Side-chain swaps in an antibody Fv against a RelE/StbE family toxin

Target, a bacterial type II toxin-antitoxin system mRNA interferase toxin of the RelE/StbE family: MKLKINPQVYDDLVDIKASIAEDSPEQAVKVVAKILSDMERLVDFPESGNKLSNKIRFEVKYRYIITYSYASVYYVEDDSVIVTTVLHLARDFSAIKFED

Starting Fv, with heavy (H:) and light (L:) chains each numbered sequentially: VH: QVQLQQSDAELVKPGASVKISCKASGYDFAGYKSHWVKQKPEQGLEWIGYIRPSKGRIKYNEKFKGKATLTADKSSSTAYMQLNSLTSEDSAVYFCKMLGPLYWGQGTTLTVSS VL: DIVMTQSQKFMSTSLGNRVSVTCKASQNVLKFFAWFQQKPGQSPKTLIYSVSSRHSGVPDRFTGSGSGTDFTLTINNVQSEDLAEYFCQQSFDEPHTFGGGTKLEIK

This is the structural model for those sequences.
């Protein structure tokens, strides 16, 4: 089982880091590192995330895990866990974009 | 498929301004950062900044504040970079870069000559 | 600013050999790290992102490895079309920064 993180997820993590770093640079790094660490555990537990069922056009393959106030959205395909998006939980899940 | 098409090479005089475009297709342009990168011959690559159209977020490398202005047109999926008060130091190839590290435009050569 | 150092500016090899291009970051960049290939007169092409993930269409003879501050691009079974310059980049902190490049030459 391999972990594949879509490259735009790293843009999302940099934005999260920048937002938190306005108050605490140390906390910003800790949060981002924990999000990445939690994604890495999905290789061992690929179905551990909750099913994502909040959009009319969504596909049932999507799951998410929670790290602090953030959701990492992923799906499992073949021999890979594919992380597609990181969102703040206070934001509307209907704004989550899924890779085709 | 993702496609990035930059505007044609520019030859301009010192003191002028130029606006370079990068038209994107094959993904949700407004939802993602559009980055700009400068490359001079025999020099390294320098990150200029990014714009994320859906959030109105713009970030500049401090080195390029005042030199570069980033804008975007969501309806045409086009990112723009304007370079002001041009000097010979601005002569370079400029790239747009999209979807994190994944996709590079073909480059736009800017020559500033008197 | 995070300094990205590619200590070897030039490397020379023969067809079919294995080469390793190294890059060192001045601080931990986690997985916010990529490798690009640039041939003369062309734009950069992405080889590896997130330290070890191959971009679509990149031959599997290109592999990325490392963590935190020390990163390696390995090219197995070098082909003539691998004659290029190779750059690393971090995107962990702003400004994003690039290594100085490593030119691969084939004897």
């Amino acid at each position: 089982m391999k972990l594949k993180i879509n490259p735009q997820v790293y843009d999302d993590l940099v934005d999260i880091k920048a937002s938190i770093a306005e108050d605490s640079p140390e906390q910003a790094v800790k949060v981002v590192a924990k999000i990445l660490s939690d994604m890495e555990r999905l290789v061992d537990f690929p179905e551990s995330g909750n099913k994502l069922s909040n959009k009319i056009r969504f596909e049932v393959k999507y799951r998410y895990i929670i790290t602090y106030s953030y959701a990492s959205v992923y799906y499992v395909e073949d021999d890979s866990v594919i992380v597609t998006t990181v969102l703040h939980l206070a934001r509307d899940f209907s704004a989550i974009k899924f890779e085709d | 498929q993702v496609q990035l098409q930059q505007s044609d090479a520019e030859l301009v005089k010192p003191g002028a301004s130029v606006k370079i475009s990068c038209k994107a297709s094959g993904y949700d342009f407004a939802g993602y950062k559009s980055h700009w990168v400068k490359q001079k011959p025999e020099q390294g690559l320098e990150w200029i900044g990014y714009i994320r159209p859906s959030k109105g977020r713009i970030k500049y490398n401090e080195k390029f504040k005042g030199k570069a202005t980033l804008t975007a047109d969501k309806s045409s999926s086009t990112a723009y970079m304007q370079l002001n008060s041009l000097t010979s130091e601005d002569s370079a190839v400029y790239f747009c870069k999209m979807l994190g590290p994944l996709y590079w435009g073909q480059g736009t050569t800017l020559t500033v000559s008197s | 600013d995070i300094v990205m150092t590619q200590s070897q500016k030039f490397m020379s090899t023969s067809l079919g050999n294995r080469v390793s291009v190294t890059c060192k970051a001045s601080q931990n960049v986690l997985k916010f790290f990529a490798w690009f290939q640039q041939k003369p007169g062309q734009s950069p092409k992405t080889l590896i992102y997130s330290v070890s993930s191959r971009h679509s269409g990149v031959p599997d003879r290109f592999t990325g490895s490392g963590s935190g501050t020390d990163f390696t691009l390995t090219i197995n079974n070098v082909q003539s079309e691998d004659l290029a310059e190779y750059f690393c980049q971090q995107s962990f902190d702003e400004p994003h920064t690039f290594g100085g490049g490593t030119k691969l030459e084939i004897k």

Every structure and outcome here is computed, and none has been confirmed by experiment.

1. Problem: What does H:Tyr32His in CDR-H1 do to the starting design? Solution: Computed binding is about unchanged. Either ring rests against Gln8 of the target (whose residues carry no prefix), so the smaller histidine seems to do the same job. The starting design remains the running best.

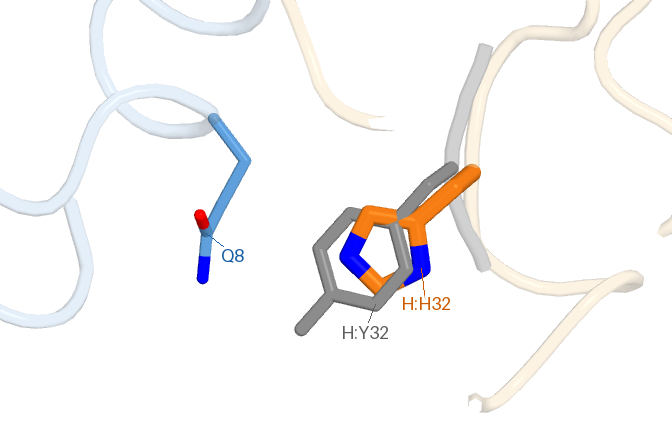
H:Tyr32His beside target Gln8, with the old side chain gray, the new one orange and the target blue. Dashes in these pictures mark polar contacts in a single prediction; a bond that most other predictions lack is treated as absent in the text.

2. Problem: How does H:Leu102Gly, which removes a CDR-H3 side chain, fare? Solution: The calculation has no clear preference, so leucine stays. Glycine gives up most of the nonpolar contact with Pro7, while H:His35 and the H:Gly100 backbone gain hydrogen bonds to Asp11, which may compensate.

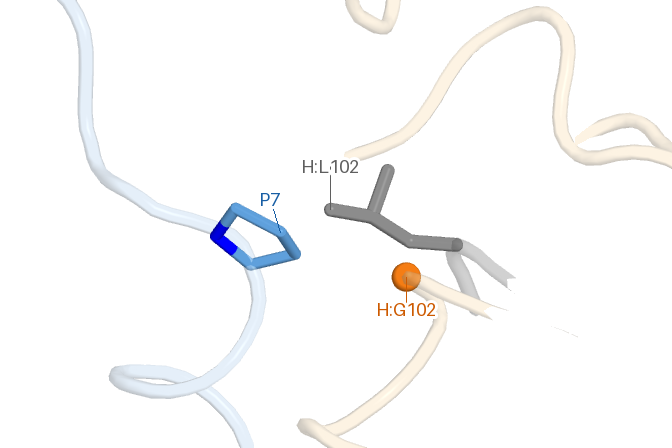
H:Leu102Gly beside target Pro7.

3. Problem: Does the larger ring of L:Phe32Trp in CDR-L1 matter? Solution: The mutant is about as likely to bind, by the model, and is set aside. Tryptophan keeps the contacts with Tyr10, Leu13, Val14 and Val32, hydrogen-bonds to the Tyr10 backbone and reaches Leu36. However, L:Leu30 loses Leu36, so that contact merely changes hands.

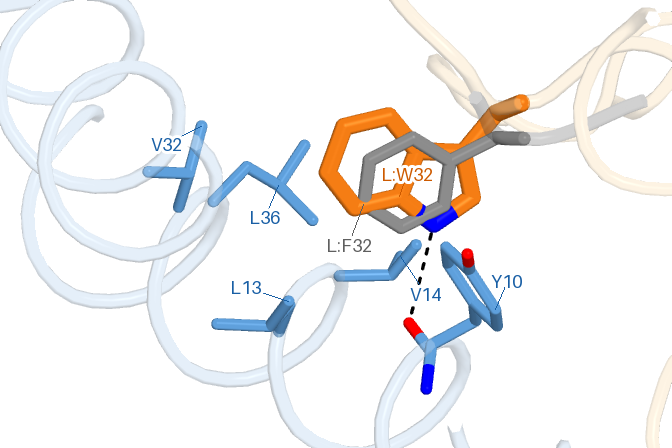
L:Phe32Trp among target Tyr10, Leu13, Val14, Val32 and Leu36.

4. Problem: What follows from L:Ser91Gly in CDR-L3? Solution: Computed binding holds roughly steady, and serine stays. Both residues only graze Val14, so there seems little to lose. New contacts elsewhere, including H:Leu99 with Pro7, bring no clear advantage.

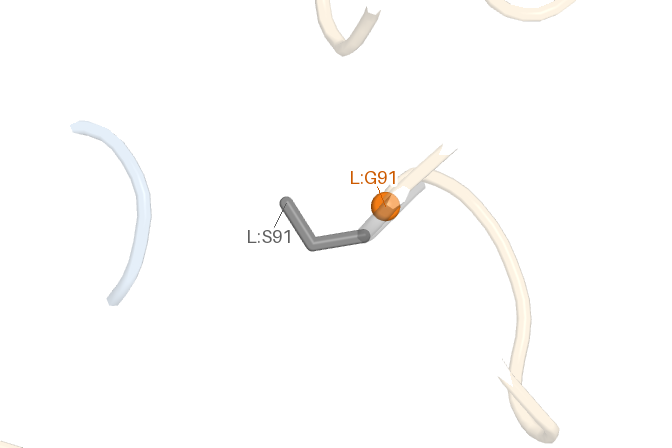
The site of L:Ser91Gly, with no target residue near enough to draw.

5. Problem: What happens when H:Lys33Asn takes a charge out of CDR-H1? Solution: Computed binding goes up, giving a new running best. Lysine lies against Asp11 and forms a salt bridge with Asp15. Asparagine gives up the bridge but hydrogen-bonds with Asp11, using both its own backbone and the target's. Nearby, H:Tyr50 gains a hydrogen bond to Asp15 and H:Arg52 to the Asp11 backbone. The shorter amide may allow a closer polar fit that outweighs the Tyr10 contacts lost by L:Phe32 and L:Ser50.

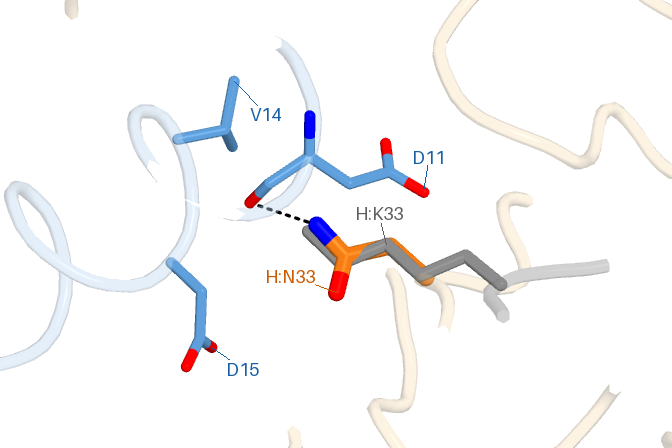
H:Lys33Asn near target Asp11, Val14 and Asp15.

6. Problem: With H:Asn33 in place, what does H:Tyr50Pro in CDR-H2 do? Solution: It is expected to hurt and is dropped. The tyrosine hydrogen bond to Asp15 disappears, and proline makes no lasting contact. H:Arg52 also loses the Asp11 backbone and H:Arg57 its close fit with Ser19, suggesting that proline disturbs the surrounding loop.

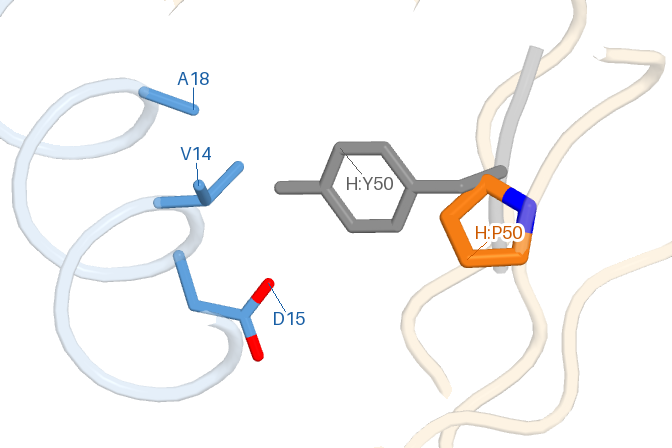
H:Tyr50Pro near target Val14, Asp15 and Ala18.

7. Problem: How do H:Gly100Gln in CDR-H3 and L:Pro95Val in CDR-L3 fare together? Solution: The pair is disfavored by the calculation, and neither is kept. The glycine backbone hydrogen-bonds to Asp11, whereas glutamine only brushes Pro7. Neither L:Pro95 nor its replacement holds a target contact. Suspicion falls on the heavy-chain swap, although this mutant cannot separate them.

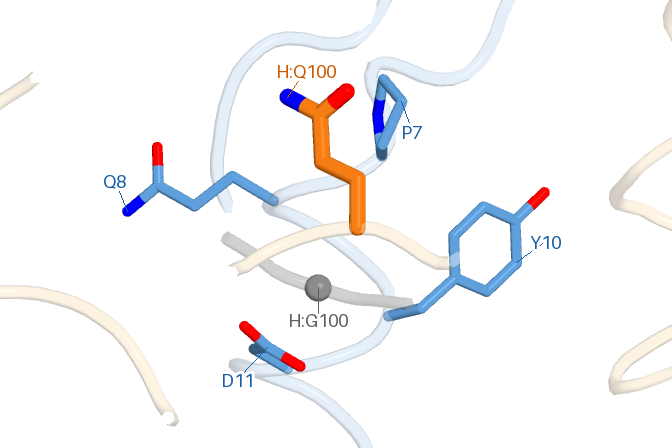
H:Gly100Gln with target Pro7, Gln8, Tyr10 and Asp11.

8. Problem: H:Arg52Lys keeps a positive charge in CDR-H2, with what result? Solution: By the model, the mutant is less likely to bind, so arginine stays. Arginine forms salt bridges with Asp12 and Asp15 and hydrogen-bonds to the Asp11 backbone, while lysine holds only Asp15. The broad guanidinium group probably spans partners that a single amino group cannot.

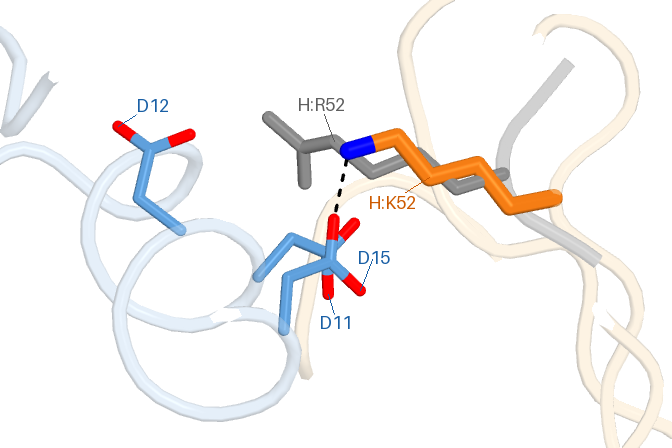
H:Arg52Lys facing target Asp11, Asp12 and Asp15.

9. Problem: What does the charge reversal H:Arg57Asp in CDR-H2 bring? Solution: Computed binding goes down, and the swap is discarded. Arginine lies along Asp15 and Ser19 and pairs with the Asp15 charge. Aspartate instead puts a negative charge near Asp15, plausibly turning attraction into repulsion.

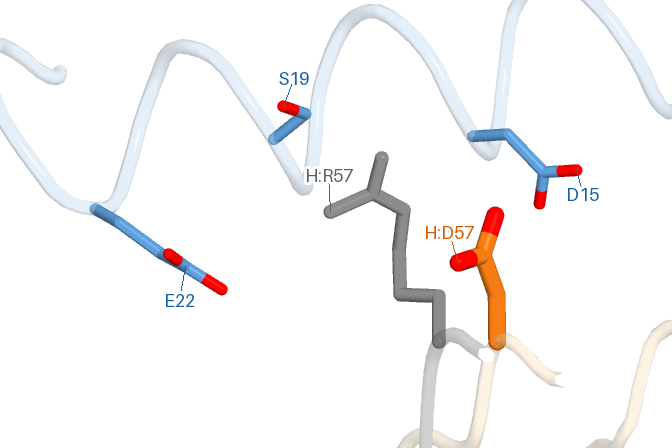
H:Arg57Asp near target Asp15, Ser19 and Glu22.

10. Problem: What does H:Gly100Gln do alone? Solution: The calculation disfavors it, so glycine stays. Glutamine now leans on Tyr10, but the backbone hydrogen bond to Asp11 is again missing. Glycine may permit a loop shape that presents this backbone to the target, and the setback does not require L:Pro95Val.

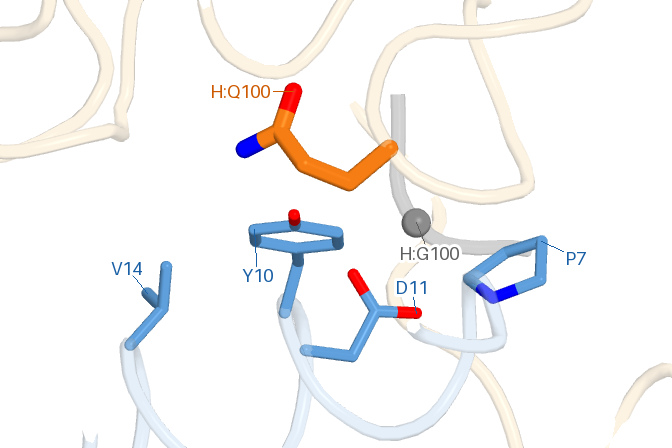
H:Gly100Gln with target Pro7, Tyr10, Asp11 and Val14.

11. Problem: How does H:Tyr32His fare now that its neighbor is H:Asn33? Solution: It is favored by the calculation and joins the running best. Tyrosine here touches Gln8 and Asp11 and hydrogen-bonds to Gln8. Histidine keeps the Gln8 interactions and adds hydrogen bonds to Asp11 and Glu99. The same swap is neutral beside H:Lys33, so asparagine probably helps place the ring nitrogens within reach of these acids.

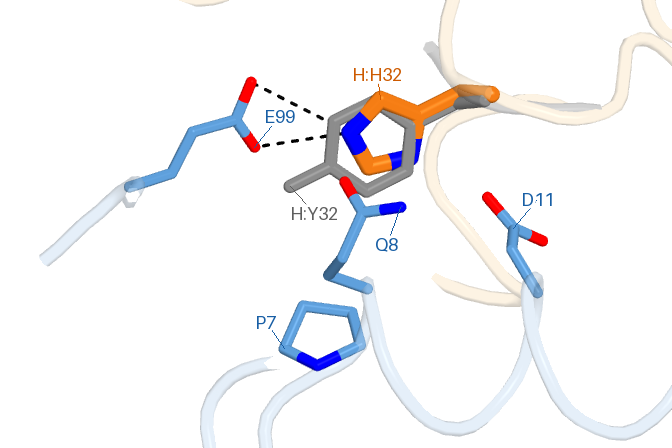
H:Tyr32His among target Pro7, Gln8, Asp11 and Glu99.

12. Problem: What comes of adding a charge to CDR-H3 with H:Leu99Arg? Solution: It is expected to make little difference and is not carried forward. Leucine's contact with Pro7 gives way to a salt bridge with Glu99 and a hydrogen bond to the Asp100 backbone. These lie at the target's C-terminus, where mobility and water may limit their worth.

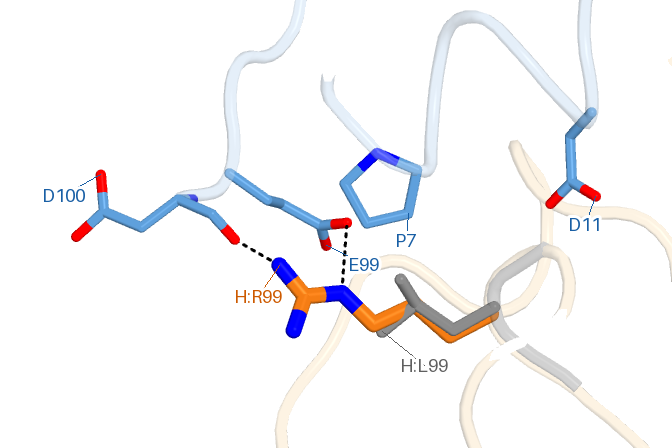
H:Leu99Arg with target Pro7, Asp11, Glu99 and Asp100.

13. Problem: What is the joint effect of H:Asn33Lys and H:Arg57Gln? Solution: Computed binding falls, and the running best stands. Lysine regains its Asp15 salt bridge at the expense of asparagine's hydrogen bonds with Asp11. Glutamine scarcely reaches Asp15, losing arginine's salt bridge there and its hydrogen bond to Ser19. Earlier mutants suggest that both swaps could contribute, but their shares are unknown.

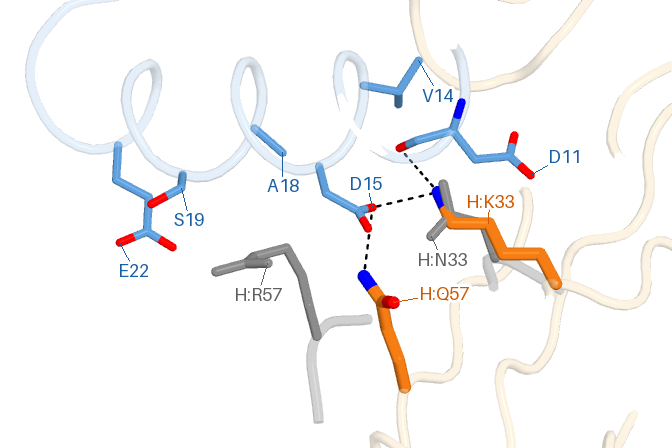
H:Asn33Lys and H:Arg57Gln with target Asp11, Val14, Asp15, Ala18, Ser19 and Glu22.

14. Problem: What about H:Pro101Ala in CDR-H3 together with L:Val51Ile in CDR-L2? Solution: This mutant is more likely to bind, by the model, and becomes the running best. Proline rests on Tyr10, whereas alanine only skims Asp11, and neither L:Val51 nor isoleucine has a persistent target contact. Tyr10 also leaves L:Ser91, meets the rings of L:Phe32 and L:Tyr49, and hydrogen-bonds with L:Ser50. That aromatic setting may suit it better, but neither swap can be credited alone.

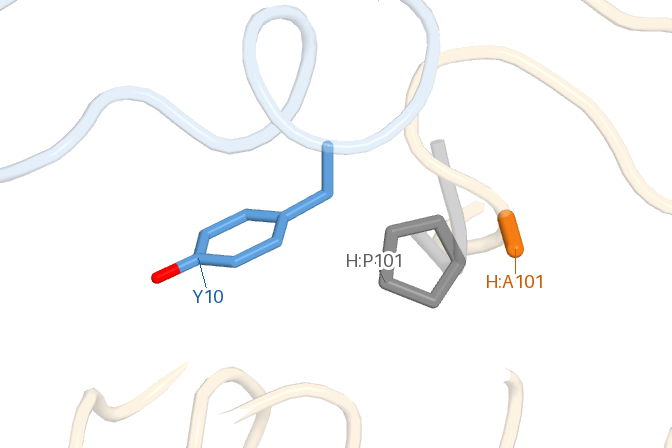
H:Pro101Ala beside target Tyr10.

15. Problem: What does an added hydroxyl, L:Phe92Tyr in CDR-L3, do? Solution: The swap is expected to hurt and is left out. Tyrosine still lies against Lys17 and keeps the backbone hydrogen bond to it, but loses Val29. A polar tip may be unwelcome beside that nonpolar side chain.

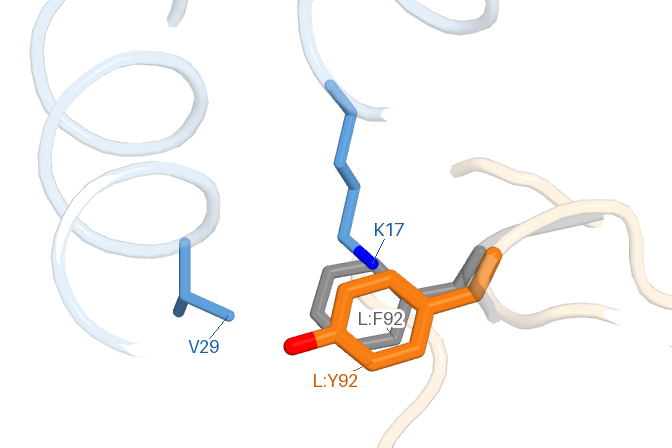
L:Phe92Tyr near target Lys17 and Val29.

16. Problem: How does a small residue fare there, in L:Phe92Ser? Solution: Computed binding goes down, so phenylalanine stays. Only the backbone hydrogen bond to Lys17 survives at this position, and L:Leu30 loses Ala33. Both replacements forfeit Val29, which suggests that the nonpolar ring contact matters.

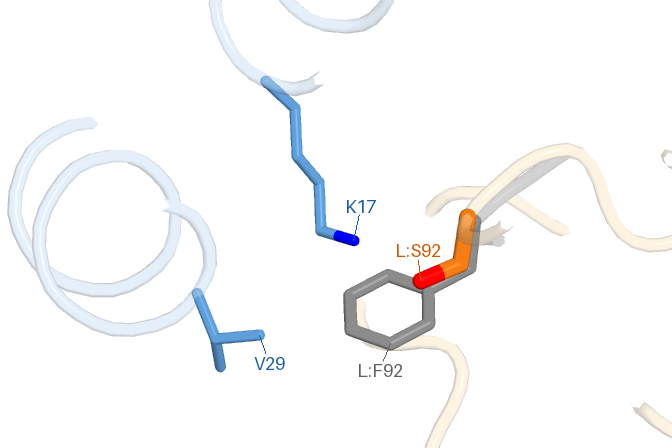
L:Phe92Ser near target Lys17 and Val29.

17. Problem: What happens when H:Arg57Tyr puts a ring into CDR-H2? Solution: The mutant is far less likely to bind, by the model, and is rejected. Tyrosine settles against Ala18, which H:Lys59 no longer touches, and abandons the Asp15 salt bridge and Ser19 hydrogen bond. H:Asn33 also loses its bond to the Asp11 backbone. The bulky neutral ring seems both to remove an attraction and to upset the wider network.

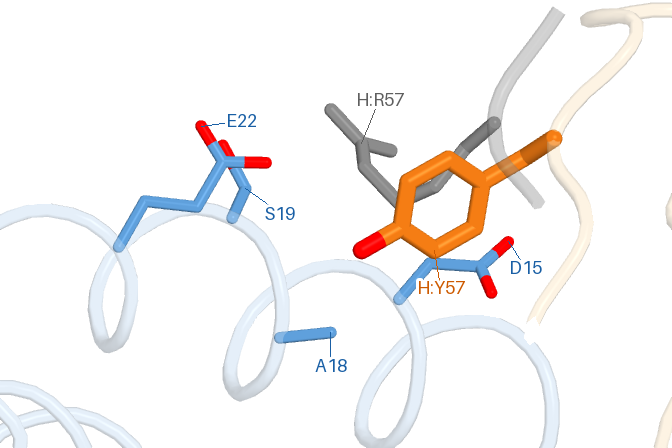
H:Arg57Tyr with target Asp15, Ala18, Ser19 and Glu22.

The overall best is mutant 14, which carries H:Tyr32His, H:Lys33Asn, H:Pro101Ala and L:Val51Ile. The calculation strongly favors it over the start and predicts its interface with confidence.

Final sequence: VH: QVQLQQSDAELVKPGASVKISCKASGYDFAGHNSHWVKQKPEQGLEWIGYIRPSKGRIKYNEKFKGKATLTADKSSSTAYMQLNSLTSEDSAVYFCKMLGALYWGQGTTLTVSS VL: DIVMTQSQKFMSTSLGNRVSVTCKASQNVLKFFAWFQQKPGQSPKTLIYSISSRHSGVPDRFTGSGSGTDFTLTINNVQSEDLAEYFCQQSFDEPHTFGGGTKLEIK

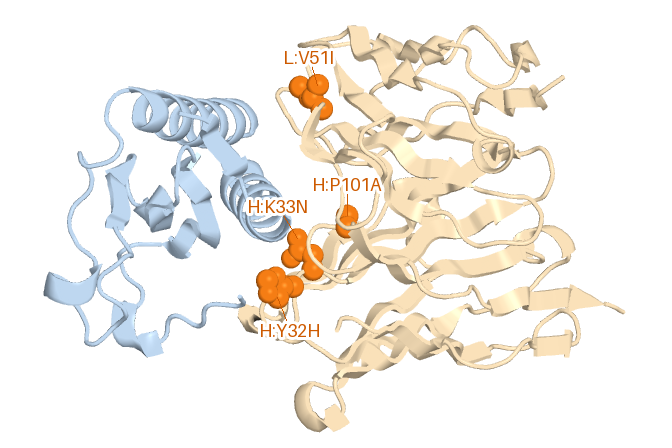
The final complex, with the target pale blue, the binder pale orange and the side chains that differ from the start as orange spheres.

The predictions favor a close polar network around the target's acidic helix face. Asp11 is best served by compact hydrogen-bonding residues, H:His32 together with H:Asn33, and by the backbone of H:Gly100. H:Arg52 spans Asp12 and Asp15, H:Arg57 links Asp15 with Ser19, and H:Tyr50 offers Asp15 a hydrogen bond.

On the light chain, the predictions favor aromatic contacts: L:Phe92 against Lys17 and Val29, and a ring such as L:Phe32 over Tyr10, Leu13, Val14 and Val32, with L:Tyr49 and L:Ser50 also meeting Tyr10. They argue against replacing either arginine (even with lysine, in the case of H:Arg52), exchanging H:Tyr50 for proline or H:Gly100 for glutamine, and making L:Phe92 more polar. Extra salt bridges alone bring no assured gain in computed binding, and a neutral swap can be worth retesting once its neighbor has changed.